# Side-chain requirements of a minibinder against a YopX family protein

The target was a YopX family protein from Streptococcus equi: MNKEFRVWDSLCKEMNLVEIINYEDSKIYPFCKEGFKRIMHFDEAVLMQLAYYDDNVVIYDKDILRDSNSGKLGVVVYSYKHCVWKVITQTKDELLFDWLDCDVVGNAYENPELLKGIW

The starting binder was an 84-residue minibinder: NSEKEIEIEFTEPLSEEVLEKLRKFAEENIKIIKSKSGDDIFKYILYKEGKKYTLKFIPIGKDATDKDKESLYDKFKDFLKSLQ

Modelled complex:
Amino acid sequence: MNKEFRVWDSLCKEMNLVEIINYEDSKIYPFCKEGFKRIMHFDEAVLMQLAYYDDNVVIYDKDILRDSNSGKLGVVVYSYKHCVWKVITQTKDELLFDWLDCDVVGNAYENPELLKGIW
Amino acid sequence: NSEKEIEIEFTEPLSEEVLEKLRKFAEENIKIIKSKSGDDIFKYILYKEGKKYTLKFIPIGKDATDKDKESLYDKFKDFLKSLQ
């Protein structure tokens, strides 16, 4: 299963893994979950790229992380200015590679309530 | 004011019983959802390509809102749970 992207369906409020991004018809085809899938138009979809993975953790764009030592929360974003993945916290922007001892506790689309402590 | 359809692909074969219930669901729900002026705002198609069925709800004109689409999709999900 390709895990390069996940997609938020803004119409149906559902998160899915992406099977196909079709630029000719402007549609995103998610992997099926329960015998069916909704085919999304680009305007209905927010794509989120895989930022990091290893044997212990899988981290996507807009994931909300909890640092294992401090309990501090941060949200994963890509910095186009610096060409690097960052974690945005209440106090400062940090490098994702400095946050790999963490738990993924949610994401900005399924858990917007967690963002109150960050931005 | 979205002109884009709701497109649903079924990944497993559907029995004739389920297909008939699906047709009735679609027909009944497009009759209930109306514009402010009382006009139909959706039509539907249900077709098979290979072994997979596709259901589409297609806006008529520009009157269907994103809220109308959300409501129709939520009813569809409830309908599927009722088949369990």

The site centred on the target segment from G35 to I39, which paired with the binder's first strand and the adjoining loop through backbone hydrogen bonds. Target F36 met hydrophobic side chains from that strand and from the binder's second helix. The same helix reached target L11, C12, E14 and R38, while target K27 and K37 formed salt bridges with binder glutamates. All structures and binding effects described here were computed, not measured, and may be mistaken.

## The N-terminal loop

The first design carried E5N, at a binder loop glutamate that had formed a salt bridge with target K27. Predicted affinity for the target was maintained. N5 gave up the bridge and made a backbone hydrogen bond to target R38, while binder E70 lost contact with target L11. The bridge appeared dispensable, perhaps because binder E7 also paired with K27. Only improvements were carried forward, so the starting binder remained the parent sequence.

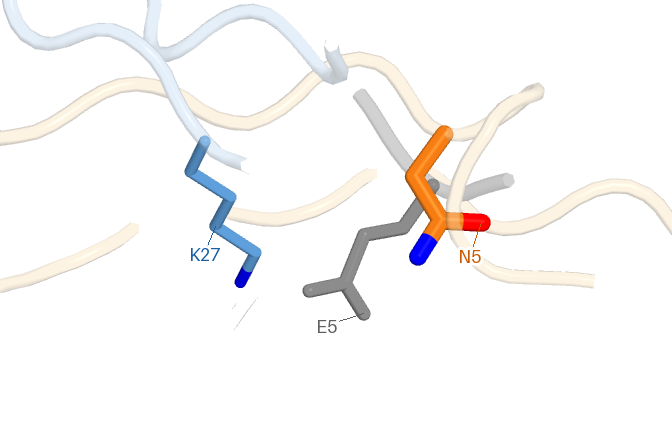
E5N beside target K27, with the old side chain in gray, the new one in orange and the target in blue. Here and below, any dashes link polar atoms that lie close in one sampled model; the description keeps to bonds found in a majority of the models.

## The middle of the second helix

Y73E replaced a binder tyrosine that had rested against target C12 and R38. The variant was predicted to perform far worse than the parent sequence. No reliable binding arrangement emerged. Exchanging a broad aromatic surface for a carboxylate, which is costly to remove from water, may have disrupted this patch.

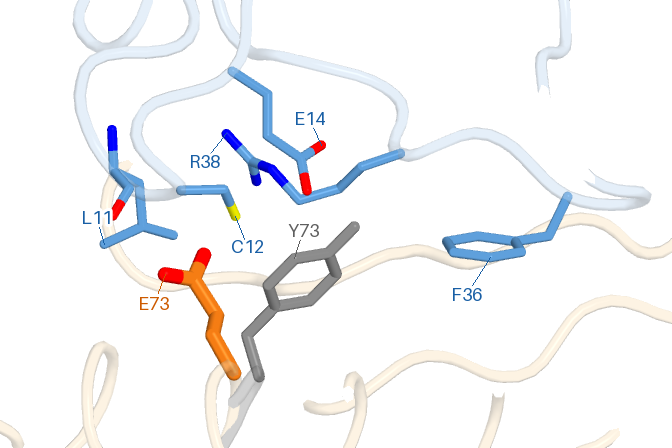
Y73E laid onto the earlier design's pose, with target L11, C12, E14, F36 and R38.

Y73D put a shorter acid in place of the same ring. Computationally, this binder compared very unfavorably with the parent sequence. It too could not be placed with confidence, suggesting that negative charge suited the position poorly, possibly because target E14 lay nearby.

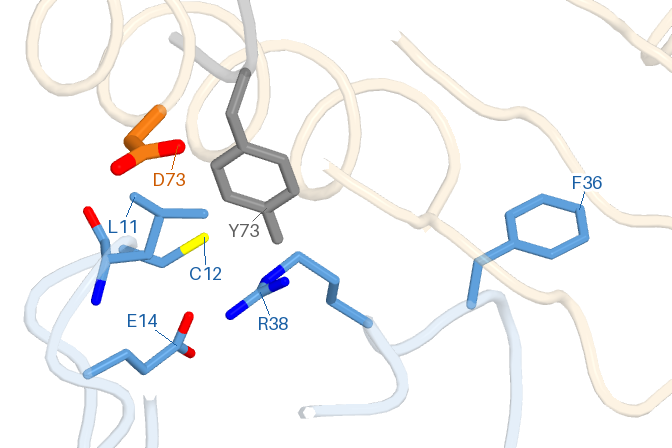
Y73D with target L11, C12, E14, F36 and R38.

The next design combined E70Q and Y73V, where the glutamate had touched target L11 and the tyrosine target C12 and R38. With both in place, the modelled target was engaged about as well as by the parent sequence. Q70 hydrogen-bonded to the backbone of target L11, and V73 lay against L11 and C12. Binder I6 gained contact with L11 and binder K77 with the C12 backbone, while binder K69 and F76 lost their target contacts. A small hydrophobic residue thus seemed acceptable at position 73, at least alongside Q70.

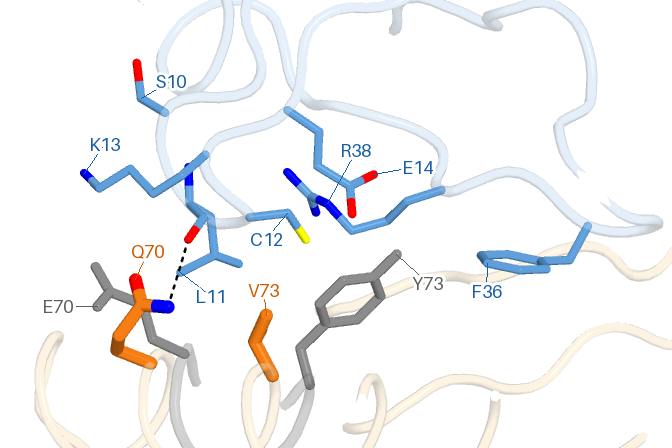
Y73V and E70Q with target S10, L11, C12, K13, E14, F36 and R38.

## The first strand

F10Q altered a binder phenylalanine that had leaned on target F36. Predicted affinity worsened greatly. The complex had no dependable geometry, plausibly because a polar amide could not replace the ring against F36 or within the binder's own fold.

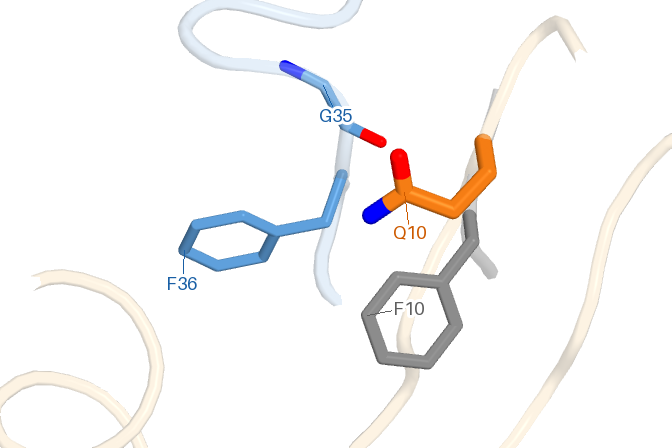
F10Q laid onto the earlier design's pose, with target G35 and F36.

E7M replaced a glutamate that had formed a salt bridge with target K27 and met target I39 through both packing and a backbone hydrogen bond. In the prediction, the variant performed on par with the parent sequence. M7 kept both I39 interactions and lay along K27, so nonpolar contact may have offset the lost charge pair.

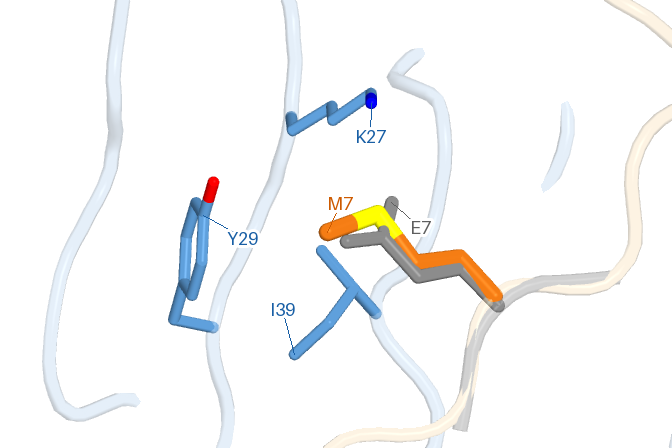
E7M with target K27, Y29 and I39.

## The ends of the second helix

D66P and E70R were introduced together. Binder D66 had only grazed target L11, whereas E70 had packed against it. Computationally, this binder bound favorably compared with the parent sequence, and both changes were carried forward. P66 still only brushed L11, and R70 lay against target K13 despite their like charges. Proline may have steadied the start of the helix, or arginine may have offered more contact surface, but neither change was tested alone.

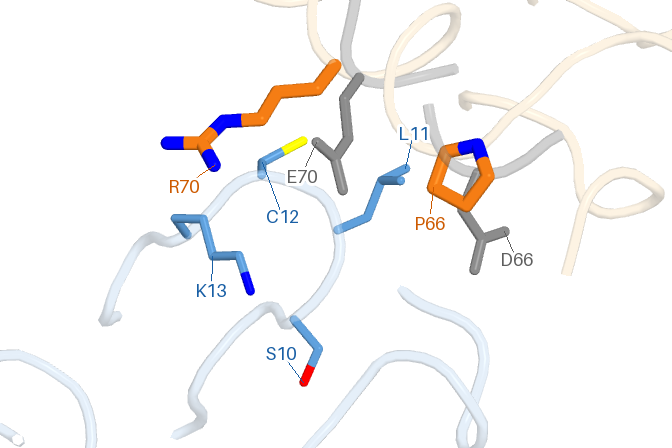
E70R and D66P with target S10, L11, C12 and K13.

L80Y enlarged a binder residue that had contacted target F36. With it in place, the target was predicted to be engaged better than by the parent sequence, and the change was kept. Y80 also met F36. Elsewhere, binder R70 gained a hydrogen bond to the backbone of target L11, and binder Y73 lost one to target E14. An aromatic ring probably complemented F36 more fully than leucine had.

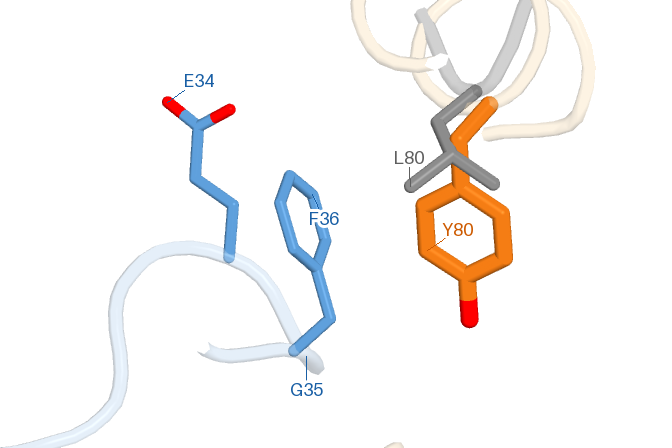
L80Y with target E34, G35 and F36.

Y80R then replaced that tyrosine beside target F36. Predicted affinity worsened, so Y80 stayed. R80 still touched F36 and hydrogen-bonded to the backbone of target E34. Binder Y73 regained its bond to target E14, but binder K77 lost contact with F36. The added polar bonds apparently did not repay the loss of aromatic packing.

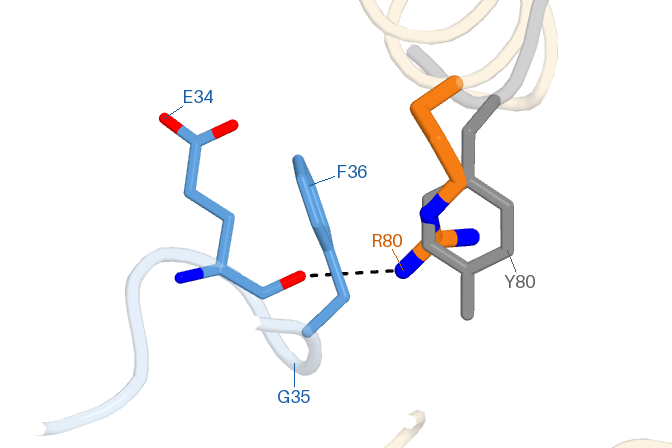
Y80R with target E34, G35 and F36.

## The margins of the interface

I6L and E12K changed binder residues that had made only glancing contact with target R38 and G35, respectively. The variant was predicted to perform on par with the parent sequence. Both new side chains settled against those partners, and binder E3 reached target H41. Binder K69 formed a salt bridge with target E44 but approached the positive R38, while binder R70 no longer sat close to the charge of target K13. These peripheral shifts seemed to add little overall.

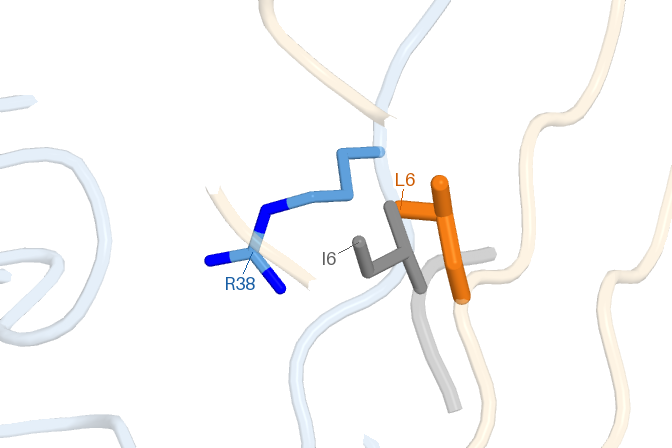
I6L with target R38.

E12K was also made alone, at the loop position that had skimmed target G35. Computationally, this binder bound comparably to the parent sequence. K12 hardly reached G35, suggesting that the sign of the charge mattered little here.

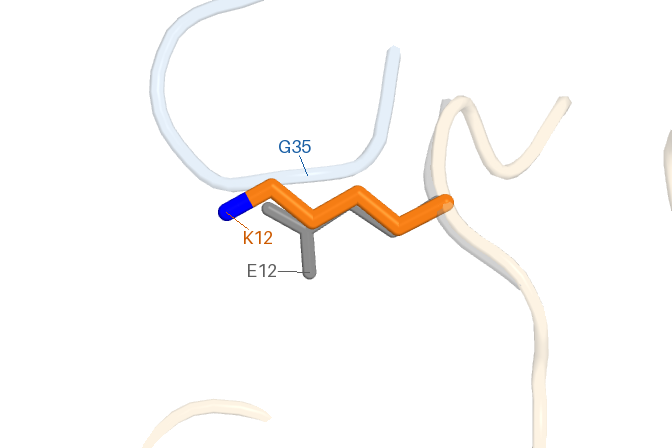
E12K with target G35.

E3L and D68N altered a loop residue and a second-helix residue of the binder, neither in lasting contact with the target. With the pair in place, modelled engagement matched that of the parent sequence. Neither new residue joined the interface, which may explain the tolerance. Other contacts shifted without evident benefit: for example, binder K69 paired with target E44, and binder E9 stopped packing against target K37 and I39.

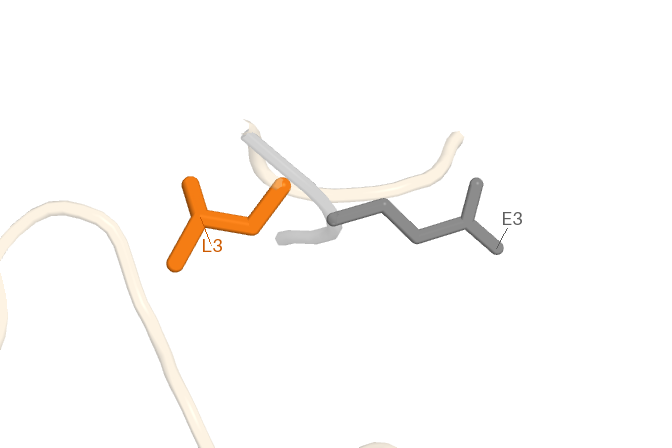
E3L, with no target residue near enough to draw.

## The paired strand and the helix beside it

E9I was combined with Y73R. Binder E9 had held target K37 through a backbone hydrogen bond and a salt bridge while lying against K37 and I39, and Y73 had covered target C12, F36 and R38. Predicted affinity fell sharply. The binder adopted a different pose, with I9 touching target K27 and I39 and bonding to the I39 backbone, and R73 meeting target L11. The strand pairing had apparently slipped, although neither change could be held responsible alone.

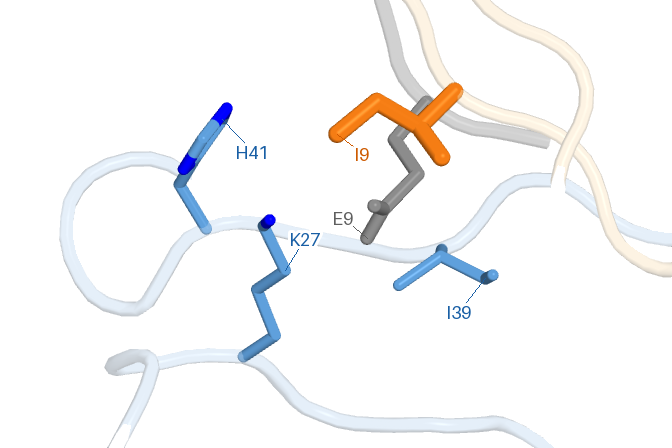
E9I with target K27, I39 and H41, the old binder laid onto the new pose.

E9Q removed the charge from the same glutamate, the partner of target K37. The variant was predicted to perform about as well as the parent sequence. Q9 lost the salt bridge but preserved the backbone bond and the packing against target K37 and I39, which suggested that the charge was not essential.

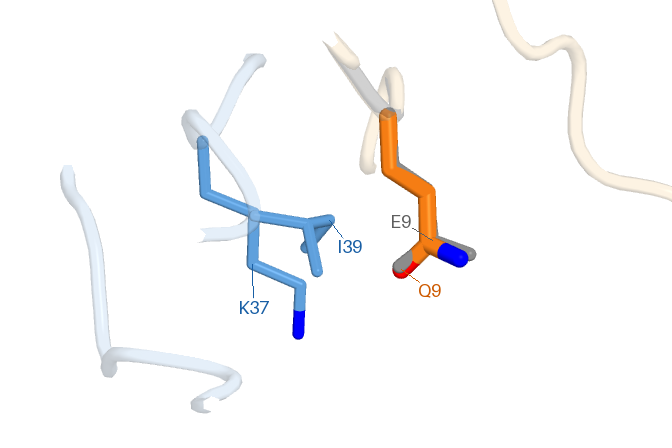
E9Q with target K37 and I39.

E7R reversed the charge of the binder residue that had paired with target K27 and rested on target I39. Computationally, this binder bound unfavorably compared with the parent sequence. R7 retained the I39 contacts, but the K27 bridge disappeared, as did that between binder E9 and target K37. Since methionine had been tolerated earlier, a positive charge near these lysines was a likelier cause than removal of the acid.

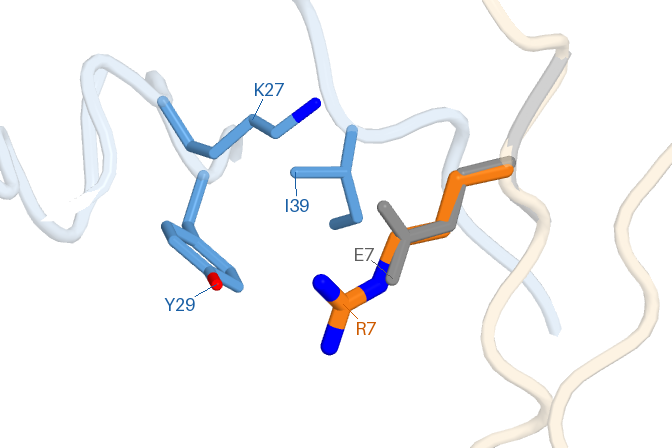
E7R with target K27, Y29 and I39.

## Flanking contacts and the surrounding scaffold

K24E and R70K came together. Binder K24, in the first helix, had no steady target partner, whereas R70 had bonded to the backbone of target L11, touched C12 and sat near K13. With both changes, the target was predicted to be engaged as well as by the parent sequence. K70 kept only the C12 contact, while binder T11 and E12 gained packing against target K37 and G35. Less repulsion from K13 may have balanced the lost hydrogen bond.

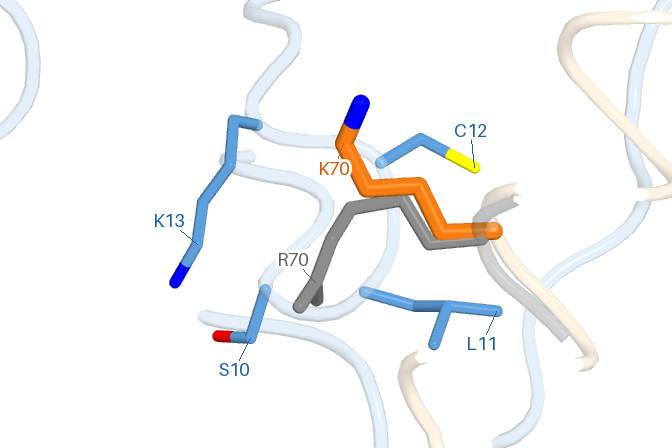
R70K with target S10, L11, C12 and K13.

I60L altered a binder loop residue with no persistent target contact. Predicted affinity was maintained. L60 likewise stayed out of the interface, where a conservative exchange presumably mattered little.

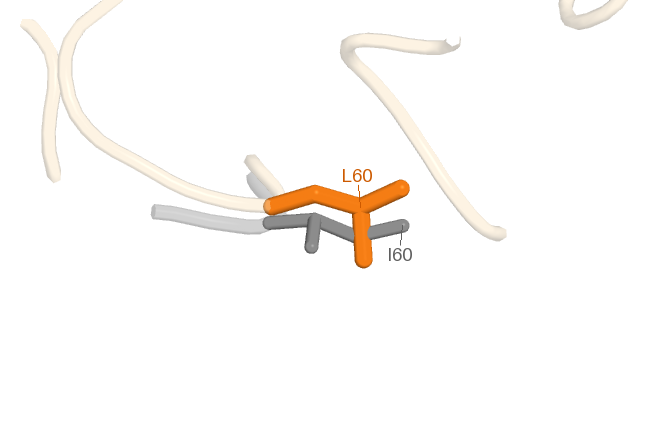
I60L, with no target residue near enough to draw.

E7R was next paired with R70M, replacing the binder's partners for target K27 and I39 and for target L11 and C12, respectively. The variant was predicted to perform far worse than the parent sequence. R7 kept its I39 contacts but sat close to the positive K27, and binder E9 again lost its bridge to target K37. M70 scarcely reached target L11 and K13. The drop exceeded that for E7R alone, suggesting that weaker helix contact compounded the charge conflict.

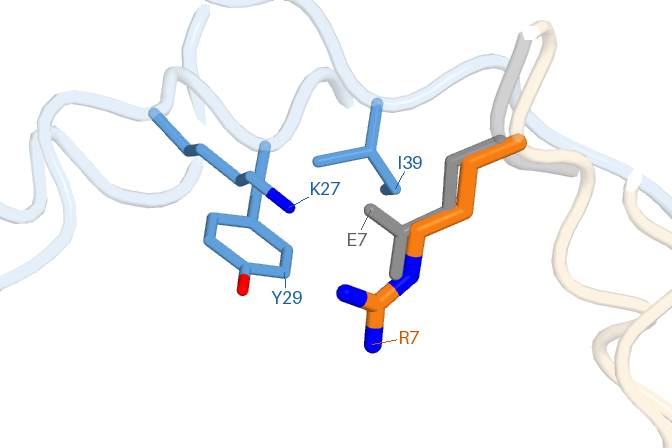
E7R with target K27, Y29 and I39.

I33L changed another binder loop residue that had lacked a stable target partner. Computationally, this binder bound comparably to the parent sequence. L33 made no lasting contact either, consistent with a position outside the binding surface.

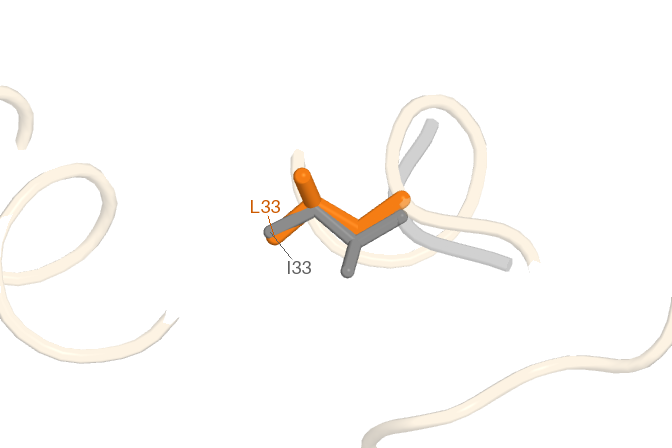
I33L, with no target residue near enough to draw.

## The interface as a whole

The best design carried D66P, E70R and L80Y. It had a confidently modelled interface and was predicted to bind far better than the starting binder.

Its sequence was: NSEKEIEIEFTEPLSEEVLEKLRKFAEENIKIIKSKSGDDIFKYILYKEGKKYTLKFIPIGKDATPKDKRSLYDKFKDFYKSLQ

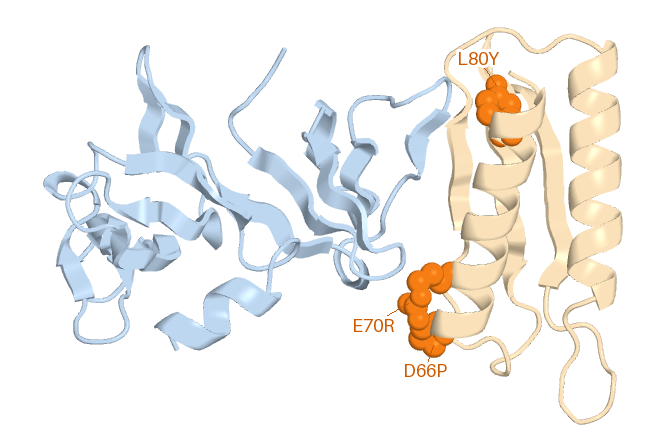
The whole final complex, with the target in pale blue, the binder in pale orange and the side chains that differ from the start as orange spheres.

The predictions favored a binder whose positions 7, 9 and 11 paired through the backbone with target I39, K37 and G35, and which surrounded target F36 with I8, F10, Y73, F76, K77 and Y80. Phenylalanine was strongly preferred to glutamine at position 10, and tyrosine to leucine or arginine at position 80. Glutamates at positions 7 and 9 suited the target's lysines, although methionine and glutamine, respectively, served about equally well.

Near target L11 and C12, the predictions favored a binder side chain with nonpolar surface at position 73, either tyrosine or, alongside Q70, valine. Arginine at position 70 was favored together with P66, and lysine there was tolerated alongside K24E. The changes to avoid, on this computed evidence, were an acid at position 73, arginine at position 7 (especially with R70M), the combination of E9I with Y73R, and polar replacements for the rings at positions 10 and 80.